Interviewer: The target is the response regulator MprA from Geobacteraceae: MSIVKVLLIEDNSDDEFLALRTLKKMGFFDVKVARDGREAINMLLGDESAGLPPQIDPPSFMLLDLRLPKLDGLEVLRKLRSSGRTSGVPVYVLTSSEDPHDKEVCKNLGVIAFLPKPLTVDVFQSVLQSSAG

The starting nanobody, numbered sequentially along its chain, is: QLQLQESGPGLVKPSETLSLTCTVSGGSVSTPGFLESWIRQPPGKGLEWIGHIDHRENTNYNPSLENRVTISVDTSKNQFSLKLSSVTAADTAVYYCARLVFLPGKEPAINYRGQGTLVTVSS

This is the structural model for those sequences.
Amino acid sequence: MSIVKVLLIEDNSDDEFLALRTLKKMGFFDVKVARDGREAINMLLGDESAGLPPQIDPPSFMLLDLRLPKLDGLEVLRKLRSSGRTSGVPVYVLTSSEDPHDKEVCKNLGVIAFLPKPLTVDVFQSVLQSSAG
Amino acid sequence: QLQLQESGPGLVKPSETLSLTCTVSGGSVSTPGFLESWIRQPPGKGLEWIGHIDHRENTNYNPSLENRVTISVDTSKNQFSLKLSSVTAADTAVYYCARLVFLPGKEPAINYRGQGTLVTVSS
């Protein structure tokens, strides 16, 4: 049994601020931020070609924006699911989009839920409540 | 600021009932999505989950303790409590109240924890 650790993967500074505020209100204080898809992969999996190890332990869960620079969120998700180190980490997708194709791909990759931006206490608490069921 | 604070006697005689209260401030007991919980750490050992109560007052207890444990909530005082009956020296531990979150496919994780209170079982 361990303290909850969160990784927020979000490139937009306003969306980052709002998500962090909501997480703090809900008592999630151990939050790391990655601001593009390459940064997220380097943090979680390292950079094998550069001989660099992972920078953090796998988090308790991740909040992932699909629209990221450098390496987009679907590619991040595919890479994480194909690594034994991170394949089991719960992922919640932050989205301002209702693209049915992206939703189907994410469901096949084991995304727990889609959270609309901006992230709010009411929405995330409701999602956590249904997981406790 | 959410805070959890344990209170209760630090010394309990064998065969008696250990009784602790957790006072929640800066938030509400019985918050959906979270589990009001008791955990303990015996000297030199790891954390042991005792049990929890959800926002609908459903309880779940560690099978090794379940016949001795009662967890309850008092929403009017914003508190939840632990009663552990028939204690022995093996029940000496630091007791923590905690708020847990249940993540899909994972063990519950600690969202927030009190500072802990030592309870010694001794004659």

Designer: All the structures and binding effects discussed here are computed predictions, not laboratory measurements.

Interviewer: The first round is V101I, in the binder's CDR3. How does it fare?

Designer: It is predicted to be harmful. Val101 sits against the target's Phe28 and Leu128, while the isoleucine variant cannot be placed reliably on the target. The extra methylene may crowd that hydrophobic spot. The starting design remains the reference, meaning the best so far, on which each new change is made.

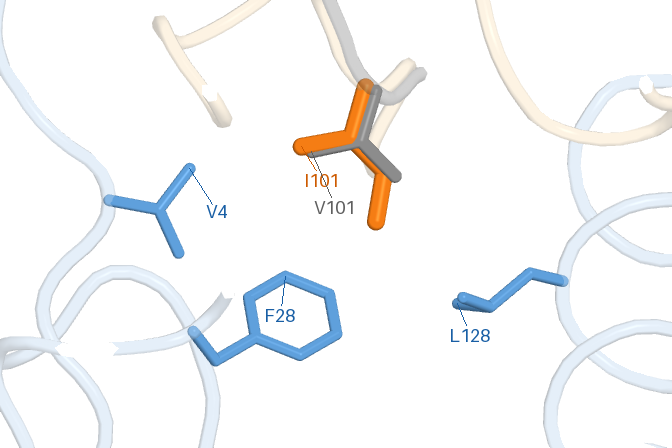
V101I is shown with the old side chain in gray, the new one in orange, and target residues Val4, Phe28 and Leu128 in blue. The close-ups each come from a single predicted structure, whose polar contacts are dashed; some don't hold up in repeat predictions, and the text doesn't count them.

Interviewer: What about P32S in CDR1 together with P104L in CDR3?

Designer: Predicted binding is weaker, so both are dropped. In the reference, Pro32 meets the target's Gln129, and Pro104 meets its Ile112 and Ser131. Without those prolines the binding mode becomes uncertain. The loops may lose useful rigidity, though neither change can be blamed individually.

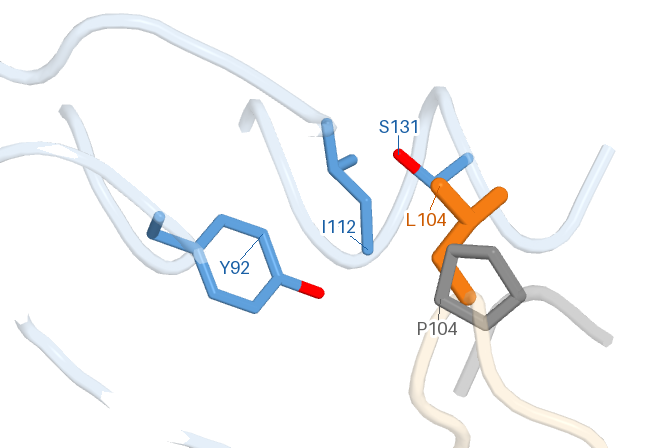
P104L is shown with target residues Tyr92, Ile112 and Ser131.

Interviewer: And P32L by itself?

Designer: That is also predicted to be harmful, and the reference stands. Proline's contact with the target's Gln129 gives way to a complex too uncertain to interpret, so the contacts offer no explanation.

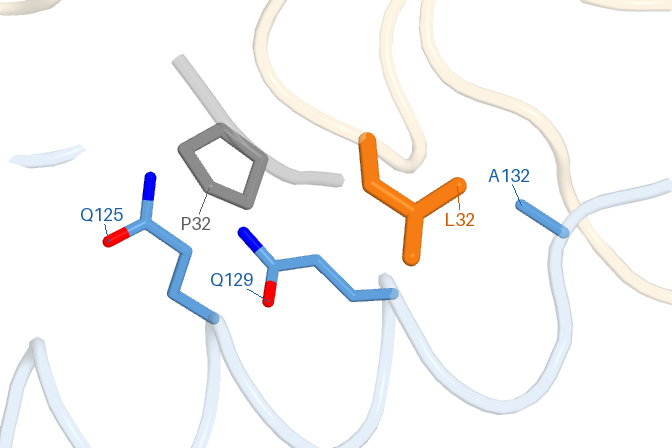
P32L is shown with target residues Gln125, Gln129 and Ala132.

Interviewer: Suppose P32L comes with another CDR1 change, F34L.

Designer: The pair weakens predicted binding and is set aside. Pro32 touches the target's Gln129, whereas Phe34 only grazes its Met26 and Phe28. The variant has no dependable placement, so I can say only that adding F34L does not rescue P32L.

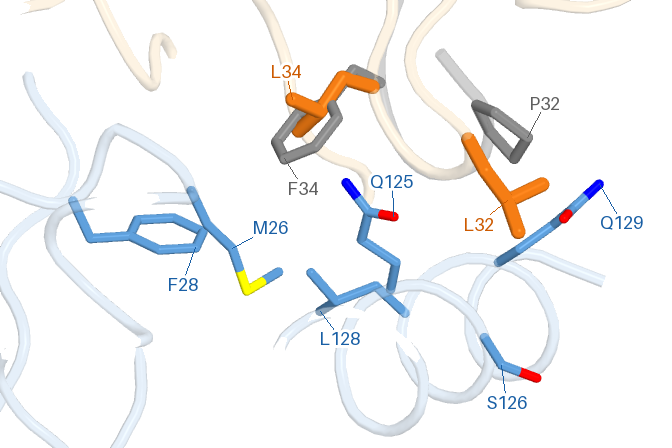
P32L and F34L are shown with target residues Met26, Phe28, Gln125, Ser126, Leu128 and Gln129.

Interviewer: How about F34Q with L103Y in CDR3?

Designer: Predicted binding is weaker, and neither is kept. Leu103 rests on the target's Ser60 and Phe61, and Phe34 lies near its Met26 and Phe28. Both changes bring polar groups toward largely hydrophobic surfaces, a plausible cost, but the variant's position is too doubtful to confirm that.

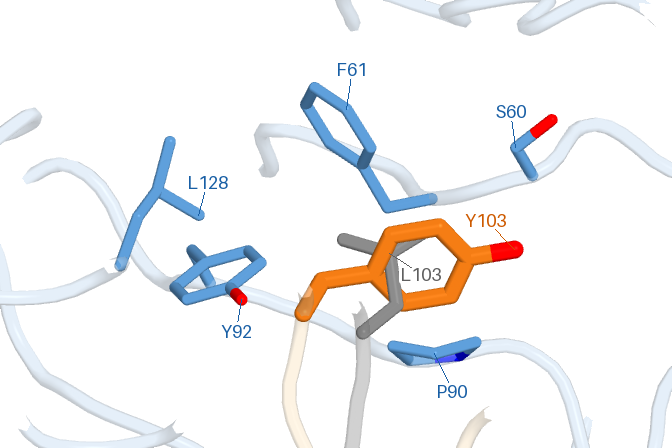
L103Y is shown with target residues Ser60, Phe61, Pro90, Tyr92 and Leu128.

Interviewer: What does N111V, in CDR3, do?

Designer: It makes predicted binding far stronger, and this variant becomes the reference. Asn111 touches the target's Gly27 and hydrogen bonds to its backbone. Valine gives up that bond but contacts both Gly27 and the neighboring Phe28. I infer that a compact nonpolar group suits this spot better than an amide, which is costly to strip of water.

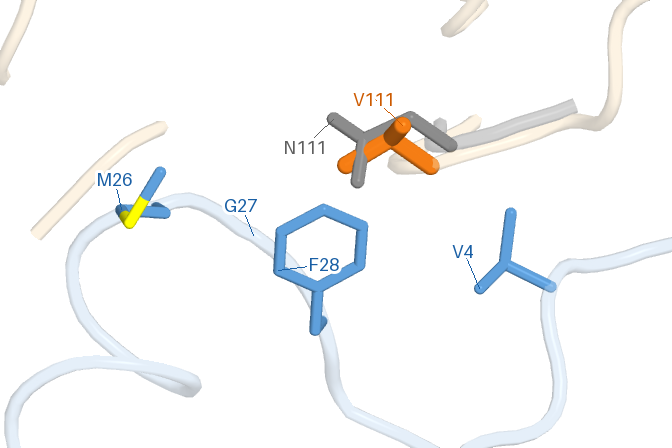
N111V is shown with target residues Val4, Met26, Gly27 and Phe28.

Interviewer: Next come L100I and P108Y, both in CDR3.

Designer: Together they are predicted to be harmful, so the reference holds. Position 100 contacts the target's Met1 with either side chain, and Tyr108 engages that methionine where proline only brushes it. However, the binder's Lys106 loses contact with the target's Pro90, which may reflect a shift in the loop.

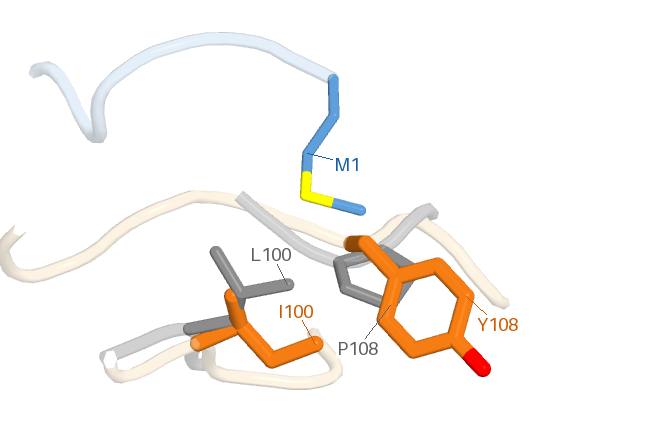
L100I and P108Y are shown with the target's Met1.

Interviewer: How does P32L do with Val111 in place?

Designer: Predicted binding is weaker, and proline stays. Both side chains lie against the target's Gln129, so leucine gains no new partner, and the contacts do not explain the decline.

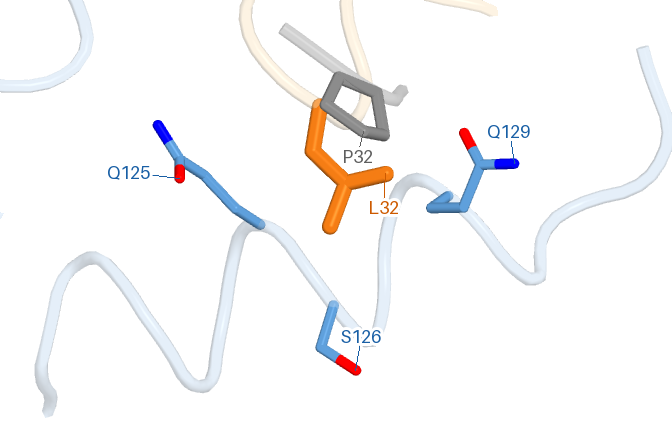
P32L is shown with target residues Gln125, Ser126 and Gln129.

Interviewer: And V101L?

Designer: The change is predicted to be harmful and is not kept. In this reference Val101 contacts the target's Leu128, while leucine also reaches its Val4, Phe28 and Phe61. Touching more residues need not mean fitting better. Since isoleucine also fares worse than valine, the space probably favors the smaller side chain.

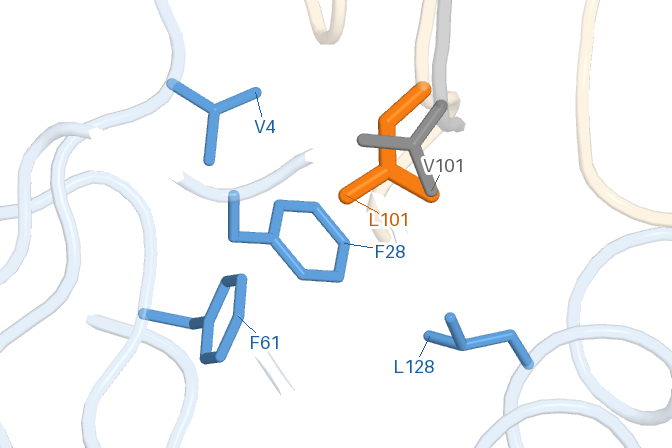
V101L is shown with target residues Val4, Phe28, Phe61 and Leu128.

Interviewer: What happens with K106S, further along CDR3?

Designer: It is predicted to be harmless but brings no clear gain, so lysine stays. Lys106 lies against the target's Pro90, which serine scarcely reaches. That suggests neither this contact nor the positive charge contributes much.

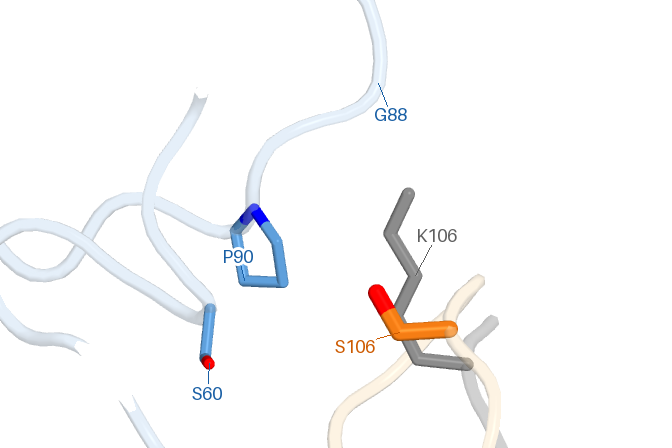
K106S is shown with target residues Ser60, Gly88 and Pro90.

Interviewer: What about V111I?

Designer: Predicted binding is far weaker. Val111 fits against the target's Gly27 and Phe28, whereas isoleucine leaves no trustworthy arrangement of the complex. Taken with the asparagine result, this suggests the site wants a side chain that is both nonpolar and small. Valine is retained.

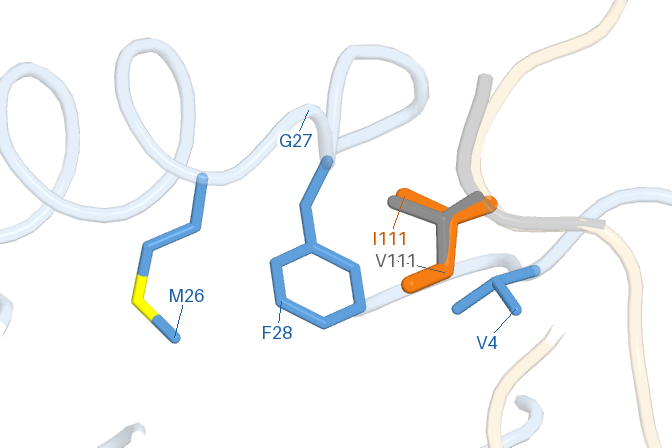
V111I is shown with target residues Val4, Met26, Gly27 and Phe28.

Interviewer: The next round pairs F102M with L103Y in CDR3.

Designer: That combination is predicted to be very harmful and is discarded. Phe102 contacts the target's Ala132, and Leu103 its Ser60 and Phe61, but the variant cannot be positioned with confidence. Both rounds containing Tyr103 lose ground, which casts suspicion on it, although neither isolates it.

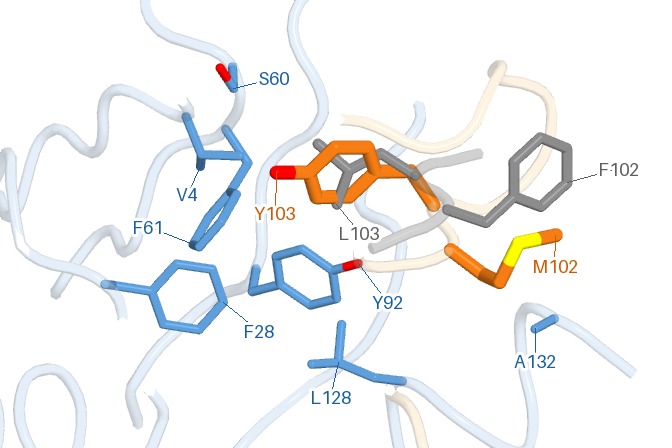
F102M and L103Y are shown with target residues including Ser60, Phe61, Tyr92 and Ala132.

Interviewer: And A109F, in the same loop?

Designer: It leaves predicted binding far weaker, so alanine stays. Ala109 sets its methyl group against the target's Val4, on a strand. With phenylalanine no reliable binding mode emerges, perhaps because there is no room for a ring.

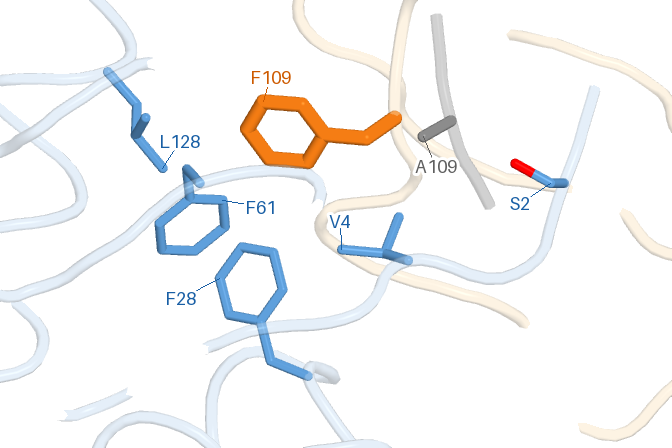
A109F is shown with target residues Ser2, Val4, Phe28, Phe61 and Leu128.

Interviewer: How does F102R fare?

Designer: It is predicted to be helpful and joins the reference. Arginine keeps phenylalanine's contact with the target's Ala132, and the binder's Gln1 gains one with the target's Phe29. No salt bridge appears. Arginine may supply enough hydrocarbon for the contact while suiting the surrounding water better, but that is an inference.

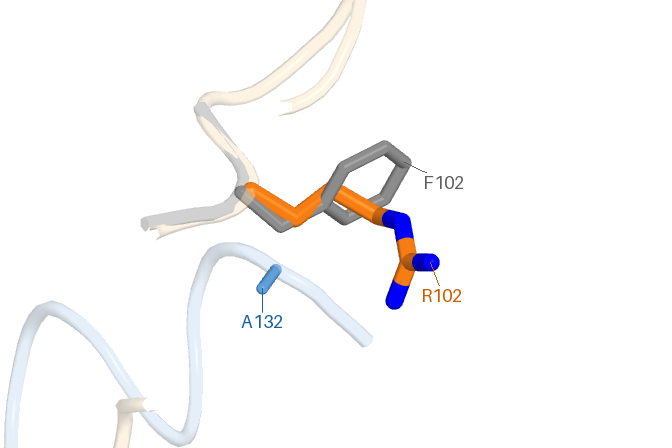
F102R is shown with the target's Ala132.

Interviewer: What about L100Y?

Designer: Predicted binding is weaker, and the reference keeps leucine. Both residues contact the target's Met1, so the contacts do not separate them. An aliphatic side chain may simply fit beside that methionine better than a bulky phenol.

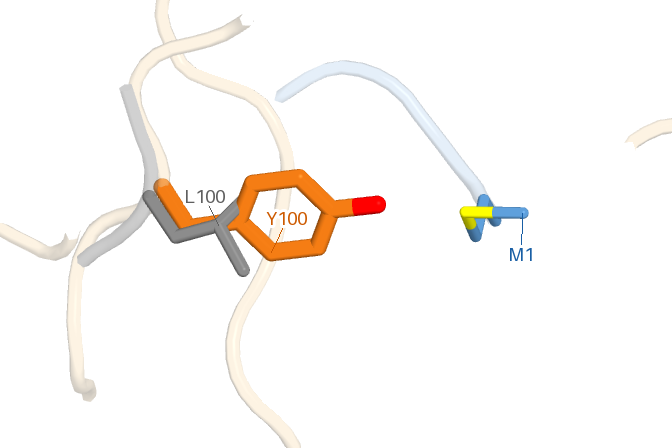
L100Y is shown with the target's Met1.

Interviewer: And P104R combined with K106R?

Designer: The pair is predicted to be very harmful, so neither carries forward. Arg104 keeps proline's contact with the target's Ile112 but loses its Ser131. Arg106 stays on the target's Pro90 and adds a hydrogen bond to its Gly88 backbone, while the binder's Gln1 leaves the target's Phe29. Since position 106 tolerates serine, losing the proline seems the likelier cause, though arginine at 106 could carry its own cost.

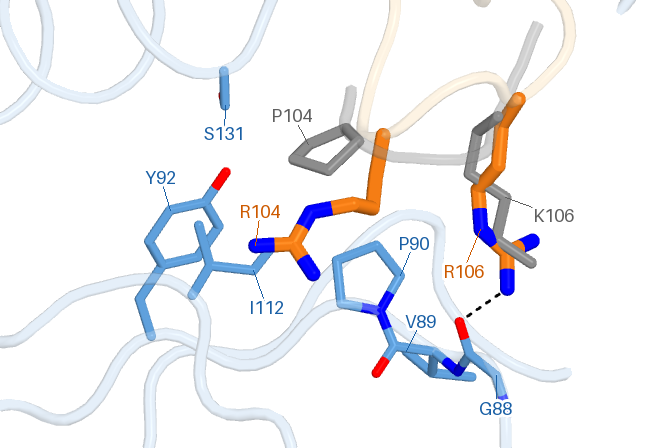
P104R and K106R are shown with target residues Gly88, Val89, Pro90, Tyr92, Ile112 and Ser131.

Interviewer: What happens when P32L is paired with L100I?

Designer: Predicted binding is stronger, and both enter the reference. Pro32 by now only skims the target's Gln125 and Gln129, whereas leucine settles against Gln125, Ser126 and Gln129 on that helix. Ile100 keeps the contact with the target's Met1. The binder's Gly33 gains a backbone hydrogen bond to Gln129, and its Phe34 and Ala109 gain contacts with the target's Leu128 and Val4, respectively. Its Thr31 and Ile39 lose theirs with Gln125 and Met1.

CDR1 appears to reseat along the helix. Both changes occur in earlier losing variants, so the benefit may depend on their pairing or on Arg102, and neither earns the credit alone.

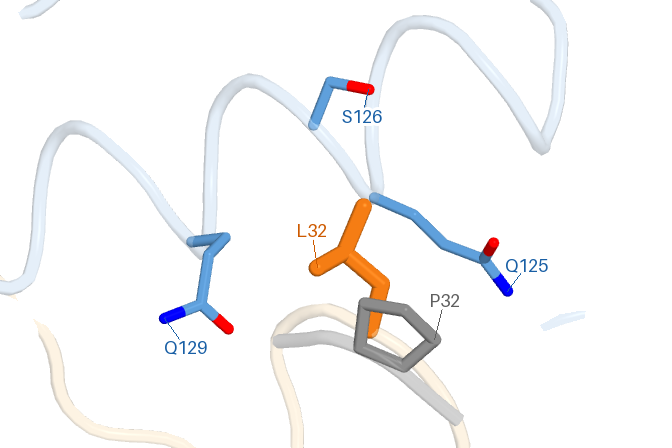
P32L is shown with target residues Gln125, Ser126 and Gln129.

Interviewer: And L32Y?

Designer: Predicted binding becomes far weaker, so leucine stays. Tyrosine touches the same target residues, Gln125, Ser126 and Gln129, and the binder's Thr31 regains its contact with Gln125. Those contacts do not account for so large a loss, though the rigid ring may sit less comfortably on the helix.

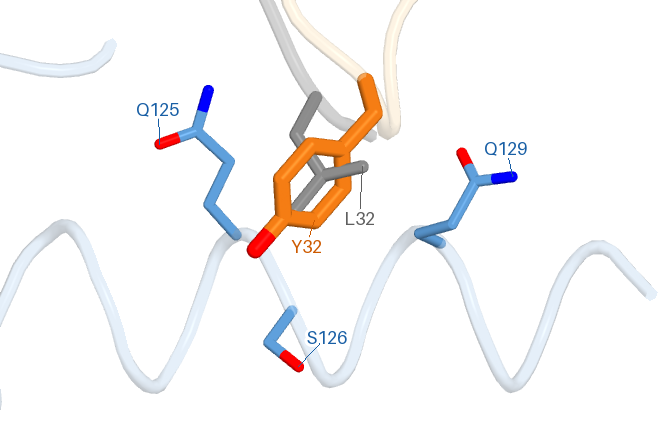
L32Y is shown with target residues Gln125, Ser126 and Gln129.

Interviewer: Which design comes out best overall?

Designer: The one carrying P32L, L100I, F102R and N111V. Its predicted binding is far stronger than the starting design's, and its interface is modelled with confidence. Its sequence is: QLQLQESGPGLVKPSETLSLTCTVSGGSVSTLGFLESWIRQPPGKGLEWIGHIDHRENTNYNPSLENRVTISVDTSKNQFSLKLSSVTAADTAVYYCARIVRLPGKEPAIVYRGQGTLVTVSS

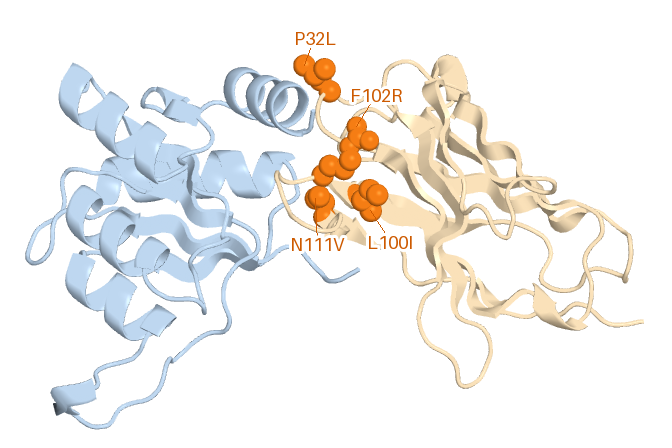
The whole final complex is shown with the target in pale blue, the binder in pale orange, and side chains that differ from the start as orange spheres.

Interviewer: So what does this target want from a binder?

Designer: The predictions favor a closely fitted, mostly nonpolar CDR3. The binder's Ile110 pairs its backbone with the target's Ser2 and Val4, and joins Ile100 and framework Trp49 around the target's Met1. The clearest single gain comes from valine at binder position 111, beside the target's Gly27. Small side chains are also favored at 101 and 109, an aliphatic one at 100, and arginine over phenylalanine at 102. Leu103 and Pro104 seem worth keeping, although the evidence comes from paired changes, while 106 accepts lysine or serine.

In CDR1, the predictions favor Leu32, Gly33 and Phe34 lying along the target helix around Leu128 and Gln129, with leucine coming out ahead only alongside Ile100 and Arg102. They argue against enlarging Val101, Ala109 or Val111, against tyrosine at 32 or 100, and against assuming that an added contact or hydrogen bond makes a better fit.